# Mutating a minibinder against the chromosome partitioning protein ParA

Target, ParA from Vibrionaceae: MFIGYKSSKSKKILIMNSKGGAGKSSLTMAMARLFSSKNIKTELIDLDPQNTSYFWGGNNKEIRTQTFLTSSRVPFSLALKLELDTELTIIDTPSNFNKFELDKYLSLADKIILPLQASPIDLHSILGFIKNLIASPVYKKRNIPVCFVITRYKGRVGDLELMHRVLNKLKYPIIGVMSESDAYQSLFIDEDVKVFQYLDKNLWVEIERWINI

Starting binder, 75 residues: SEEELLEQLEESLDRVQELLEEMADNPDGDDELDILIDAFDRLLRLMRRYFRARFGGDDDFDDFFDDDDDDDDDD

Structure prediction before any mutation:
């Protein structure tokens, strides 16, 4: 029924912030609903001390959700167990972590998605994050794919264009934009997933394609 | 000037891209990693200066790094 985290064949997608406030939990929960609605057996691991996605998951009968305190002395890869038939595991990381904690998360991921806002501050912060990735021995050894999702986009085209140019030149693509919209509240409150059919449709197609389950 | 900083920024981006490609071809060089990290540090400094020239009246870099989710700062 259950197997250890490292023995699981599920694809493991890490959702990370470079800074707080970039819509990490909203993206995490939306992705969990998206893949579950397509009959992909999905589990959620919430490593963020605020437990936002964990508390949401307690109200969802189709998505098994676990929490783990990263300050625990037990290695997280030993403490966590997944269902044997799980196909996708989404990991919601803490908003703040040091380089040692970064290496621990990198050791457990197949791919990484980072939400970020289209702003100068976020672009600078993301470049600092990329610098830490390339300095990481774990990242270098595993060559983990990384992509970005713009959140809370307010429509200043020049900022988005600069962000695309910089990140694409460094081979870290932005695969889409998640609008700041109350329409997404349906995913967090009830069983209705119709929002994926009319809002940010290109983003959700690109997420499915990029994760490639 | 903003124009000069943008030109330097783009040159710095090109340099970082070259070094990243070289590391992908030769991943085990410690000296190459140090050079790449230095190039990234230059890129980050130029990016900060460029944004100050483009968006700033005042130098407020300590506030620039505060954990704040207000995306209206770009408006």
């Amino acid at each position: 029924m259950f197997i250890g985290y490292k023995s699981s064949k599920s694809k493991k997608i890490l959702i990370m912030n470079s800074k707080g406030g970039a819509g990490k939990s909203s993206l995490t929960m939306a992705m969990a609903r998206l893949f579950s609605s397509k009959n992909i057996k999905t589990e959620l691991i919430d490593l963020d001390p605020q437990n936002t996605s964990y508390f949401w998951g307690g109200n969802n009968k189709e998505i098994r959700t676990q929490t783990f305190l990263t300050s625990s002395r037990v290695p997280f890869s030993l403490a966590l167990k997944l269902e044997l038939d799980t196909e996708l595991t989404i990991i919601d990381t803490p908003s703040n972590f040091n380089k040692f904690e970064l290496d621990k998360y990198l050791s457990l991921a197949d791919k990484i998605i980072l939400p970020l806002q289209a702003s100068p501050i976020d672009l600078h912060s993301i470049l600092g994050f990329i610098k830490n990735l390339i300095a990481s021995p774990v990242y270098k050894k595993r060559n983990i794919p990384v992509c970005f999702v713009i959140t809370r986009y307010k429509g200043r085209v020049g900022d988005l264009e600069l962000m695309h140019r910089v990140l694409n030149k460094l081979k870290y693509p932005i695969i889409g934009v998640m609008s700041e919209s109350d329409a997404y509240q349906s995913l967090f409150i009830d069983e209705d997933v119709k929002v994926f059919q009319y809002l940010d449709k290109n983003l959700w197609v690109e997420i499915e394609r990029w994760i490639n389950i | 000037s903003e124009e000069e900083l943008l030109e330097q920024l783009e040159e710095s981006l090109d340099r970082v891209q070259e070094l990243l490609e070289e590391m992908a071809d030769n991943p085990d060089g410690d000296d190459e990693l140090d050079i790449l990290i230095d190039a990234f540090d230059r890129l980050l400094r130029l990016m900060r200066r460029y944004f100050r020239a483009r968006f700033g009246g005042d130098d407020d870099f300590d506030d620039f790094f505060d954990d704040d989710d207000d995306d209206d700062d770009d408006d």

The target site was a largely helical hydrophobic surface, including P120, I121, L127, I134 and L170, bordered by positively charged K131, R165, K169 and K171. The binder's helix 1 lay mainly against target residues 165–171, and its helix 2 along 120–135. All structures and binding effects described here were computed, not measured. Each mutant was made from the template, the best design up to that point.

## 1. F51T

Binder F51, in helix 2, rested against target P120 and L162. The modeled complex suggested that F51T left binding about the same, so the template stayed. Threonine kept P120 but lost L162, implying that the ring was dispensable.

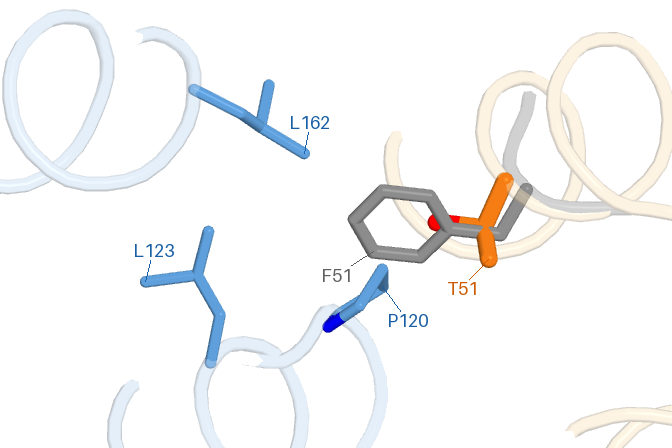
F51T near target P120, L123 and L162, with the old side chain gray, the new one orange and target residues blue. Dashes in these pictures mark polar contacts in a single prediction; the description keeps to bonds found in a majority of the models.

## 2. F51L

The same F51 next became leucine. In this mutant, the binder's predicted hold was stronger, and it became the template. Like threonine, leucine retained only target P120. Its greater hydrophobicity may have suited that surface, though the contacts did not explain the gain.

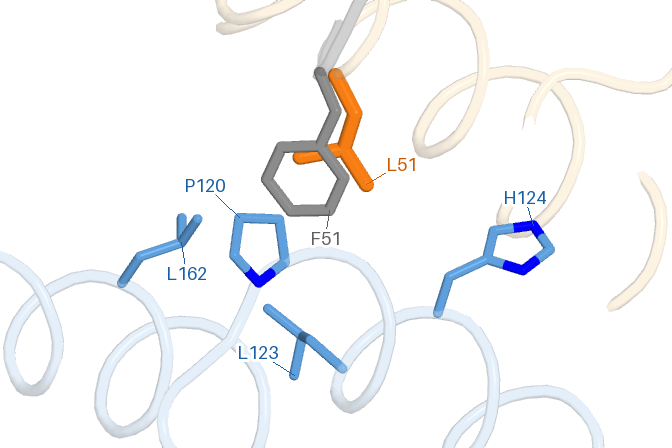
F51L near target P120, L123, H124 and L162.

## 3. F55R

The binder was changed by F55R, replacing a helix 2 ring that lay on target P120. A large predicted impairment followed. Arginine still reached P120 and paired with target D159, but sat near positive target R156. The salt bridge apparently could not replace aromatic packing.

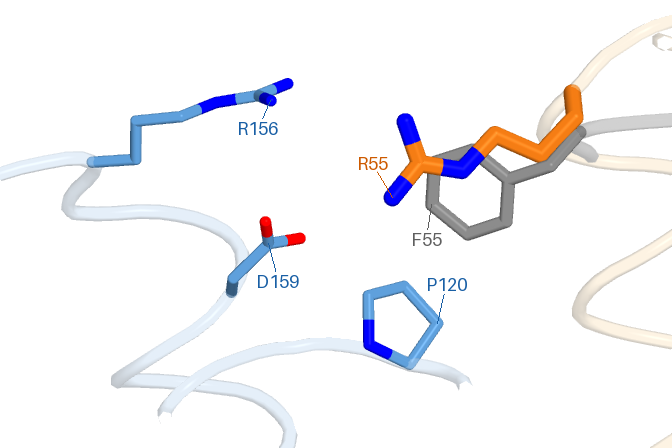
F55R near target P120, R156 and D159.

## 4. L44R

Binder L44, in helix 2, touched target H124, L127 and G128, with a backbone hydrogen bond to H124. Modeling suggested that L44R made little difference to binding, and it was not kept. Arginine preserved those contacts and added a hydrogen bond to the H124 backbone, perhaps offset by repulsion from target K131.

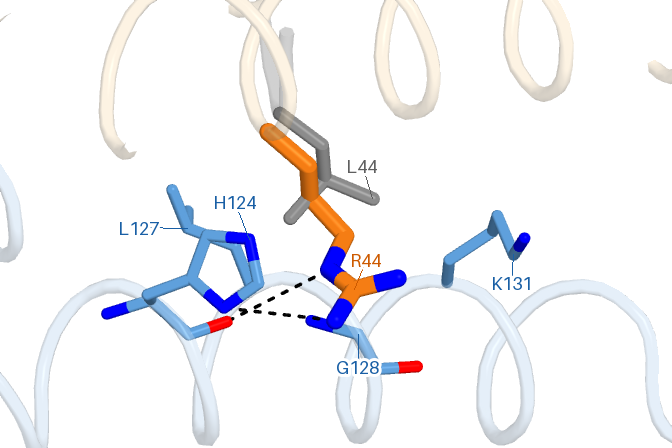
L44R near target H124, L127, G128 and K131.

## 5. E21A, P27V, L33K and L43K

Binder E21 paired with target K171, P27 grazed target K140, and helix 2 residues L33 and L43 met target K140 and L127, respectively. This mutant's predicted hold was far weaker. No reliable binding arrangement emerged. Placing lysine against hydrophobic L127 was a plausible cause, but was not tested alone.

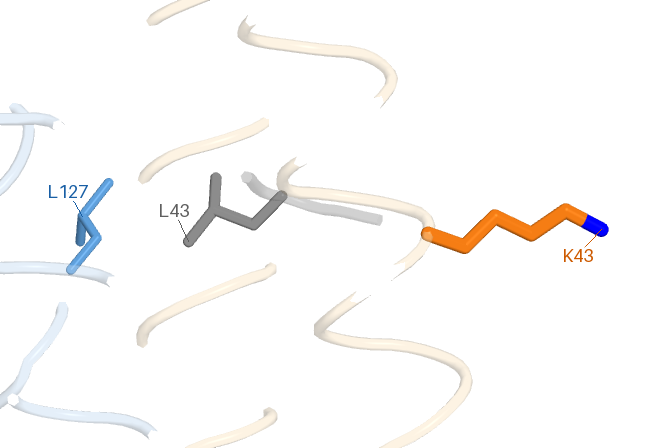
L43K, overlaid on the template's pose, near target L127.

## 6. D41Q

D41Q neutralized a helix 2 residue that formed a salt bridge with target K131. Predicted binding suffered greatly. Glutamine only brushed K131, and binder L20, E21 and I37 also lost packing. The charge pair probably helped seat the surrounding interface.

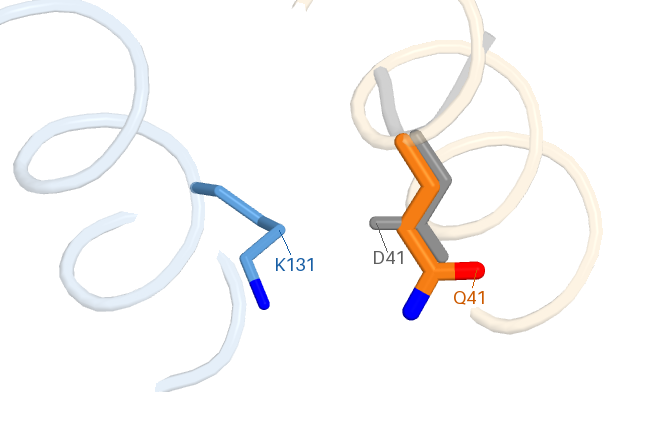
D41Q beside target K131.

## 7. L6V, V16I, F55Y and F61H

In helix 1, L6 grazed target R165 and V16 grazed target L170. Binder F55 and loop residue F61 covered target P120, with F61 also reaching I121. The model suggested that these mutations loosened binding. I16 packed against L170, but Y55 scarcely reached P120 and H61 made no consistent contact. Lost aromatic packing may have outweighed the gains.

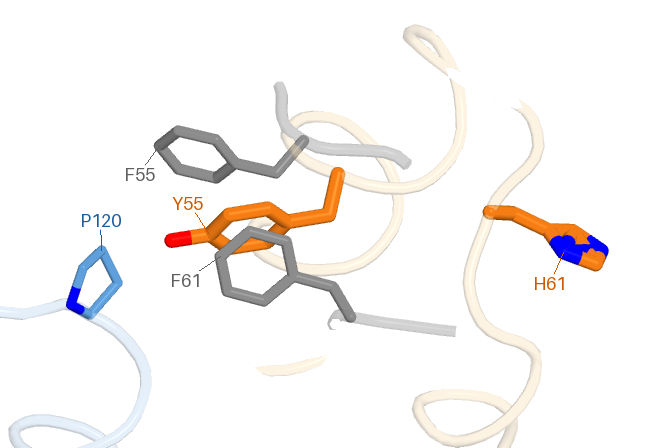
F61H and F55Y near target P120, with the template overlaid on the new pose.

## 8. E10S, F40Y, L44Q and F55R

Binder E10 paired with target R165, while F40 met target I130, K131, I134 and L170. Binder L44 and F55 lay by target H124 and P120, respectively. The mutant's computed hold was weaker. Y40 kept its neighbors and Q44 hydrogen-bonded to the H124 backbone, but S10 and R55 disengaged, making them the likelier causes.

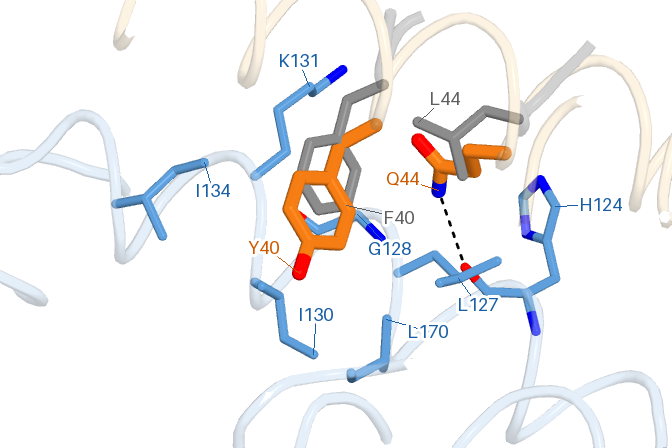
F40Y and L44Q near target H124, L127, K131, I134 and L170.

## 9. P27D, L43Q, L51D and F61Y

These mutations altered binder P27 near target K140, L43 on target L127, and L51 and F61 on target P120. Severe impairment was predicted. The binder could not be placed reliably, possibly because polar groups had replaced leucines on its hydrophobic face.

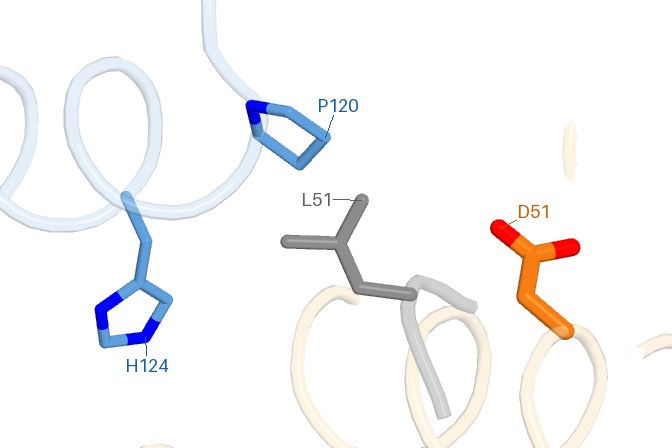
L51D, overlaid on the template's pose, near target P120 and H124.

## 10. E21Q, I37F, Y50H and L51E

Binder E21, I37, Y50 and L51 contacted target K171, K131, L162 and P120, respectively. Modeling suggested that replacing them greatly loosened binding. No dependable complex emerged. As in mutant 9, burying an acid at position 51 may have been costly, though other mutations accompanied it both times.

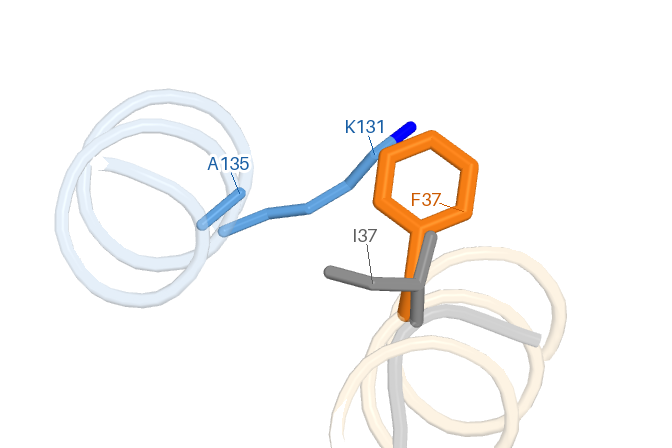
I37F, overlaid on the template's pose, near target K131 and A135.

## 11. L20K, M23L, F61N and F64Y

In helix 1, L20 touched target L170, while M23 had no regular partner. Binder loop residues F61 and F64 together covered target P120, I121 and H124. This mutant's predicted hold was stronger, and all four mutations entered the template.

K20 lay against target I134 and Y172, hydrogen-bonding to Y172 and the L170 backbone. The other new residues made no lasting contact. Lysine can pack with its hydrocarbon stem while donating hydrogen bonds from its tip, which may have helped, but no mutant isolated its contribution.

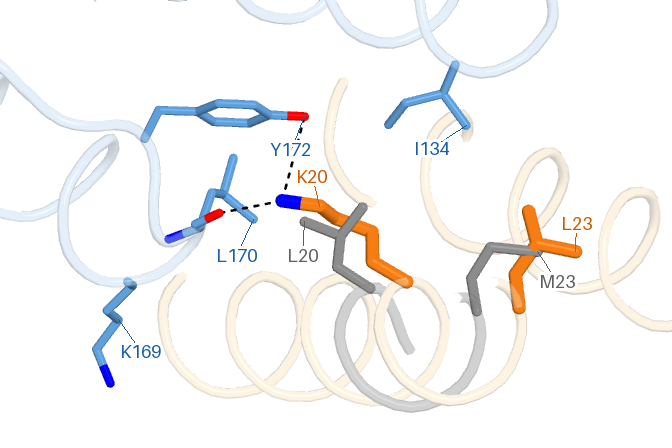
L20K and M23L near target I134, K169, L170 and Y172.

## 12. V16L, Q17E, Y50W and D68Y

These mutations changed binder V16 and Q17, both on target L170, Y50 on target L162, and D68, which skimmed target K99. A large loss in predicted binding followed. The binder shifted pose, and none of the new residues engaged steadily. Extra bulk at 16 or 50 might have spoiled the fit.

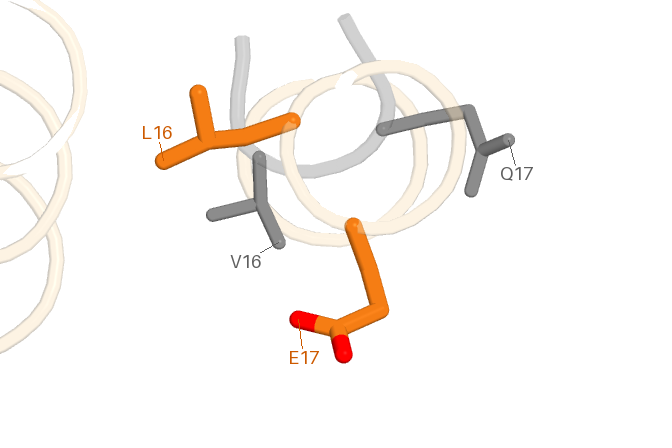
Q17E and V16L, with the template overlaid on the new pose.

## 13. Q17V, L33V, F40H and L51P

Binder Q17 met target L170 and K171, and L33 grazed target I134 and K140. Binder F40 nestled among target L127, I130, K131 and I134, while L51 touched target I121. The modeled complex suggested much looser binding. In an altered pose, H40 retained only L127, while V17 and P51 lost contact. Proline may have distorted helix 2, and histidine probably suited the hydrophobic patch poorly.

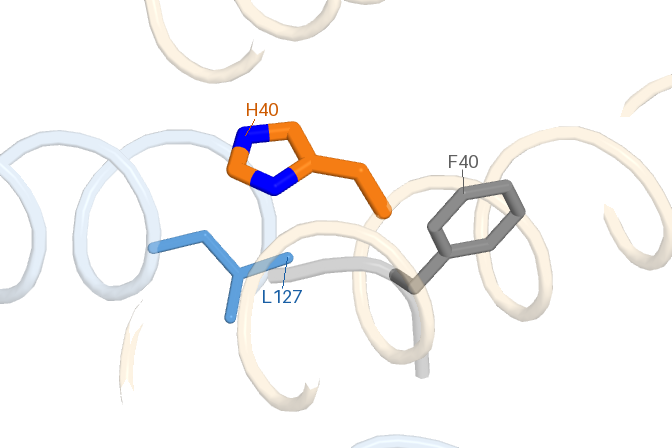
F40H near target L127, with the template overlaid on the new pose.

## 14. L44V

Binder L44 still contacted target H124, L127 and G128. With valine there, the predicted hold was weaker. V44 lost G128 and the backbone hydrogen bond to H124, perhaps because valine is shorter and less suited to helices.

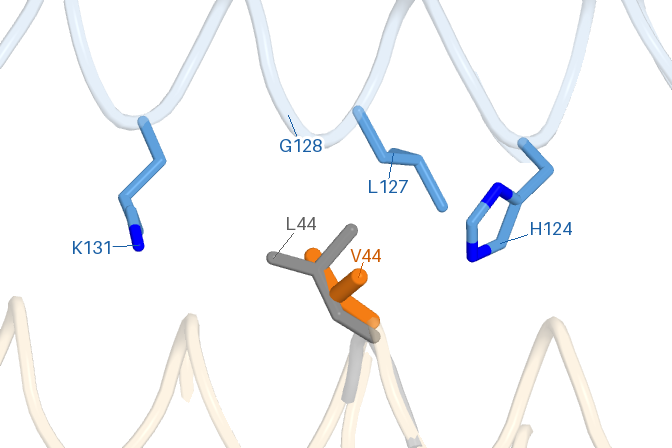
L44V near target H124, L127, G128 and K131.

## 15. L44K

The same leucine was changed to lysine, and computed binding was impaired. K44 kept leucine's contacts, so these did not explain the decline, although binder E10 lost packing against target K169. Lysine may have paid for burying a charge without arginine's extra hydrogen bond, though arginine was tested on an earlier template.

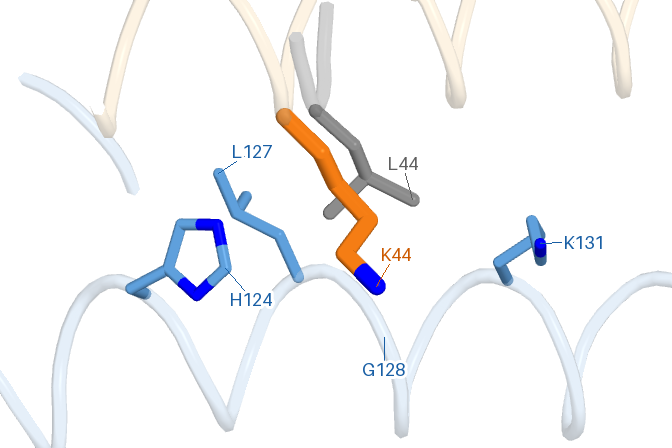
L44K near target H124, L127, G128 and K131.

## 16. F55R

F55R recurred on the updated template, where F55 covered target P120 and I121. The model suggested far looser binding. The pose changed, and arginine found no stable partner. Together with mutant 3, this pointed to the ring as an anchor.

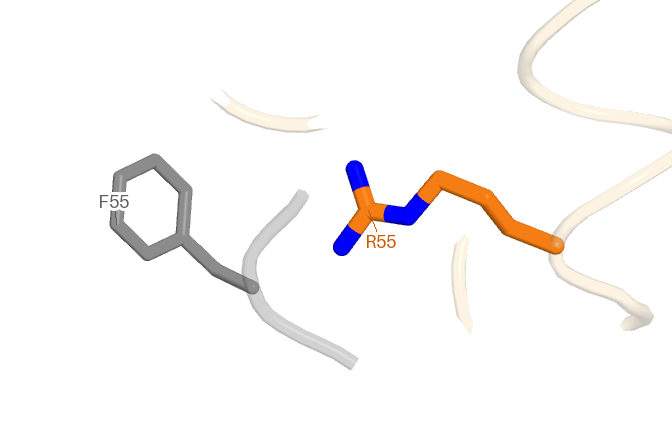
F55R, with the template overlaid on the new pose.

## 17. E10V, L43Y, L44R and D71R

Binder E10 paired with target R165, L43 and L44 shared target L127, and D71 in the binder's tail had no steady partner. The mutant's expected hold was far weaker. No trustworthy pose was found. Losing the salt bridge or crowding L127 could have contributed, since L44R alone had been tolerated earlier.

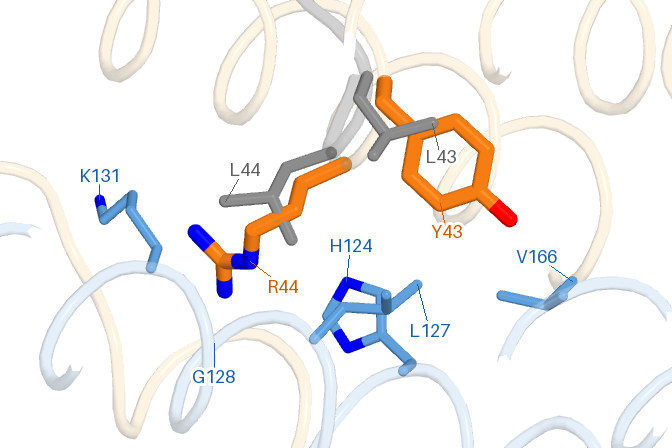
L44R and L43Y near target H124, L127, G128, K131 and V166.

## The final design and what the predictions favored

Mutant 11 was best overall, carrying L20K, M23L, F51L, F61N and F64Y. It had a confidently modeled interface and was predicted to bind better than the start.

Final sequence: SEEELLEQLEESLDRVQELKEELADNPDGDDELDILIDAFDRLLRLMRRYLRARFGGDDDNDDYFDDDDDDDDDD

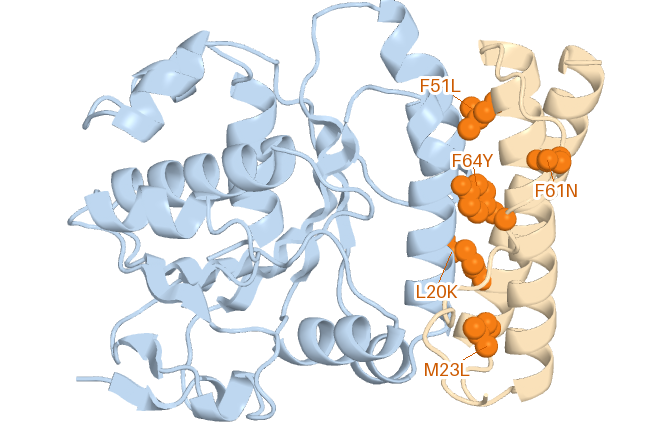
The final complex, with the target pale blue, the binder pale orange and mutated side chains as orange spheres.

The predictions favored a hydrophobic face on binder helix 2, with F40, L43, L44 and M47 around target L127, and L51 and F55 over the target's P120–I121 patch. Single mutations supported leucine at 51, phenylalanine at 55 and a negative charge at 41, facing target K131. Position 44 suited leucine and tolerated arginine.

On helix 1, the best model paired E10 and D14 with target R165 and K169, and hydrogen-bonded K20 to target L170 and Y172, though none was tested singly. Contacts from binder positions 61 and 64 appeared dispensable in that combination.

The predictions argued against arginine at 55, neutralizing D41, and valine or lysine at 44. More tentatively, they disfavored polar or bulkier replacements for L43, and acids or proline at 51.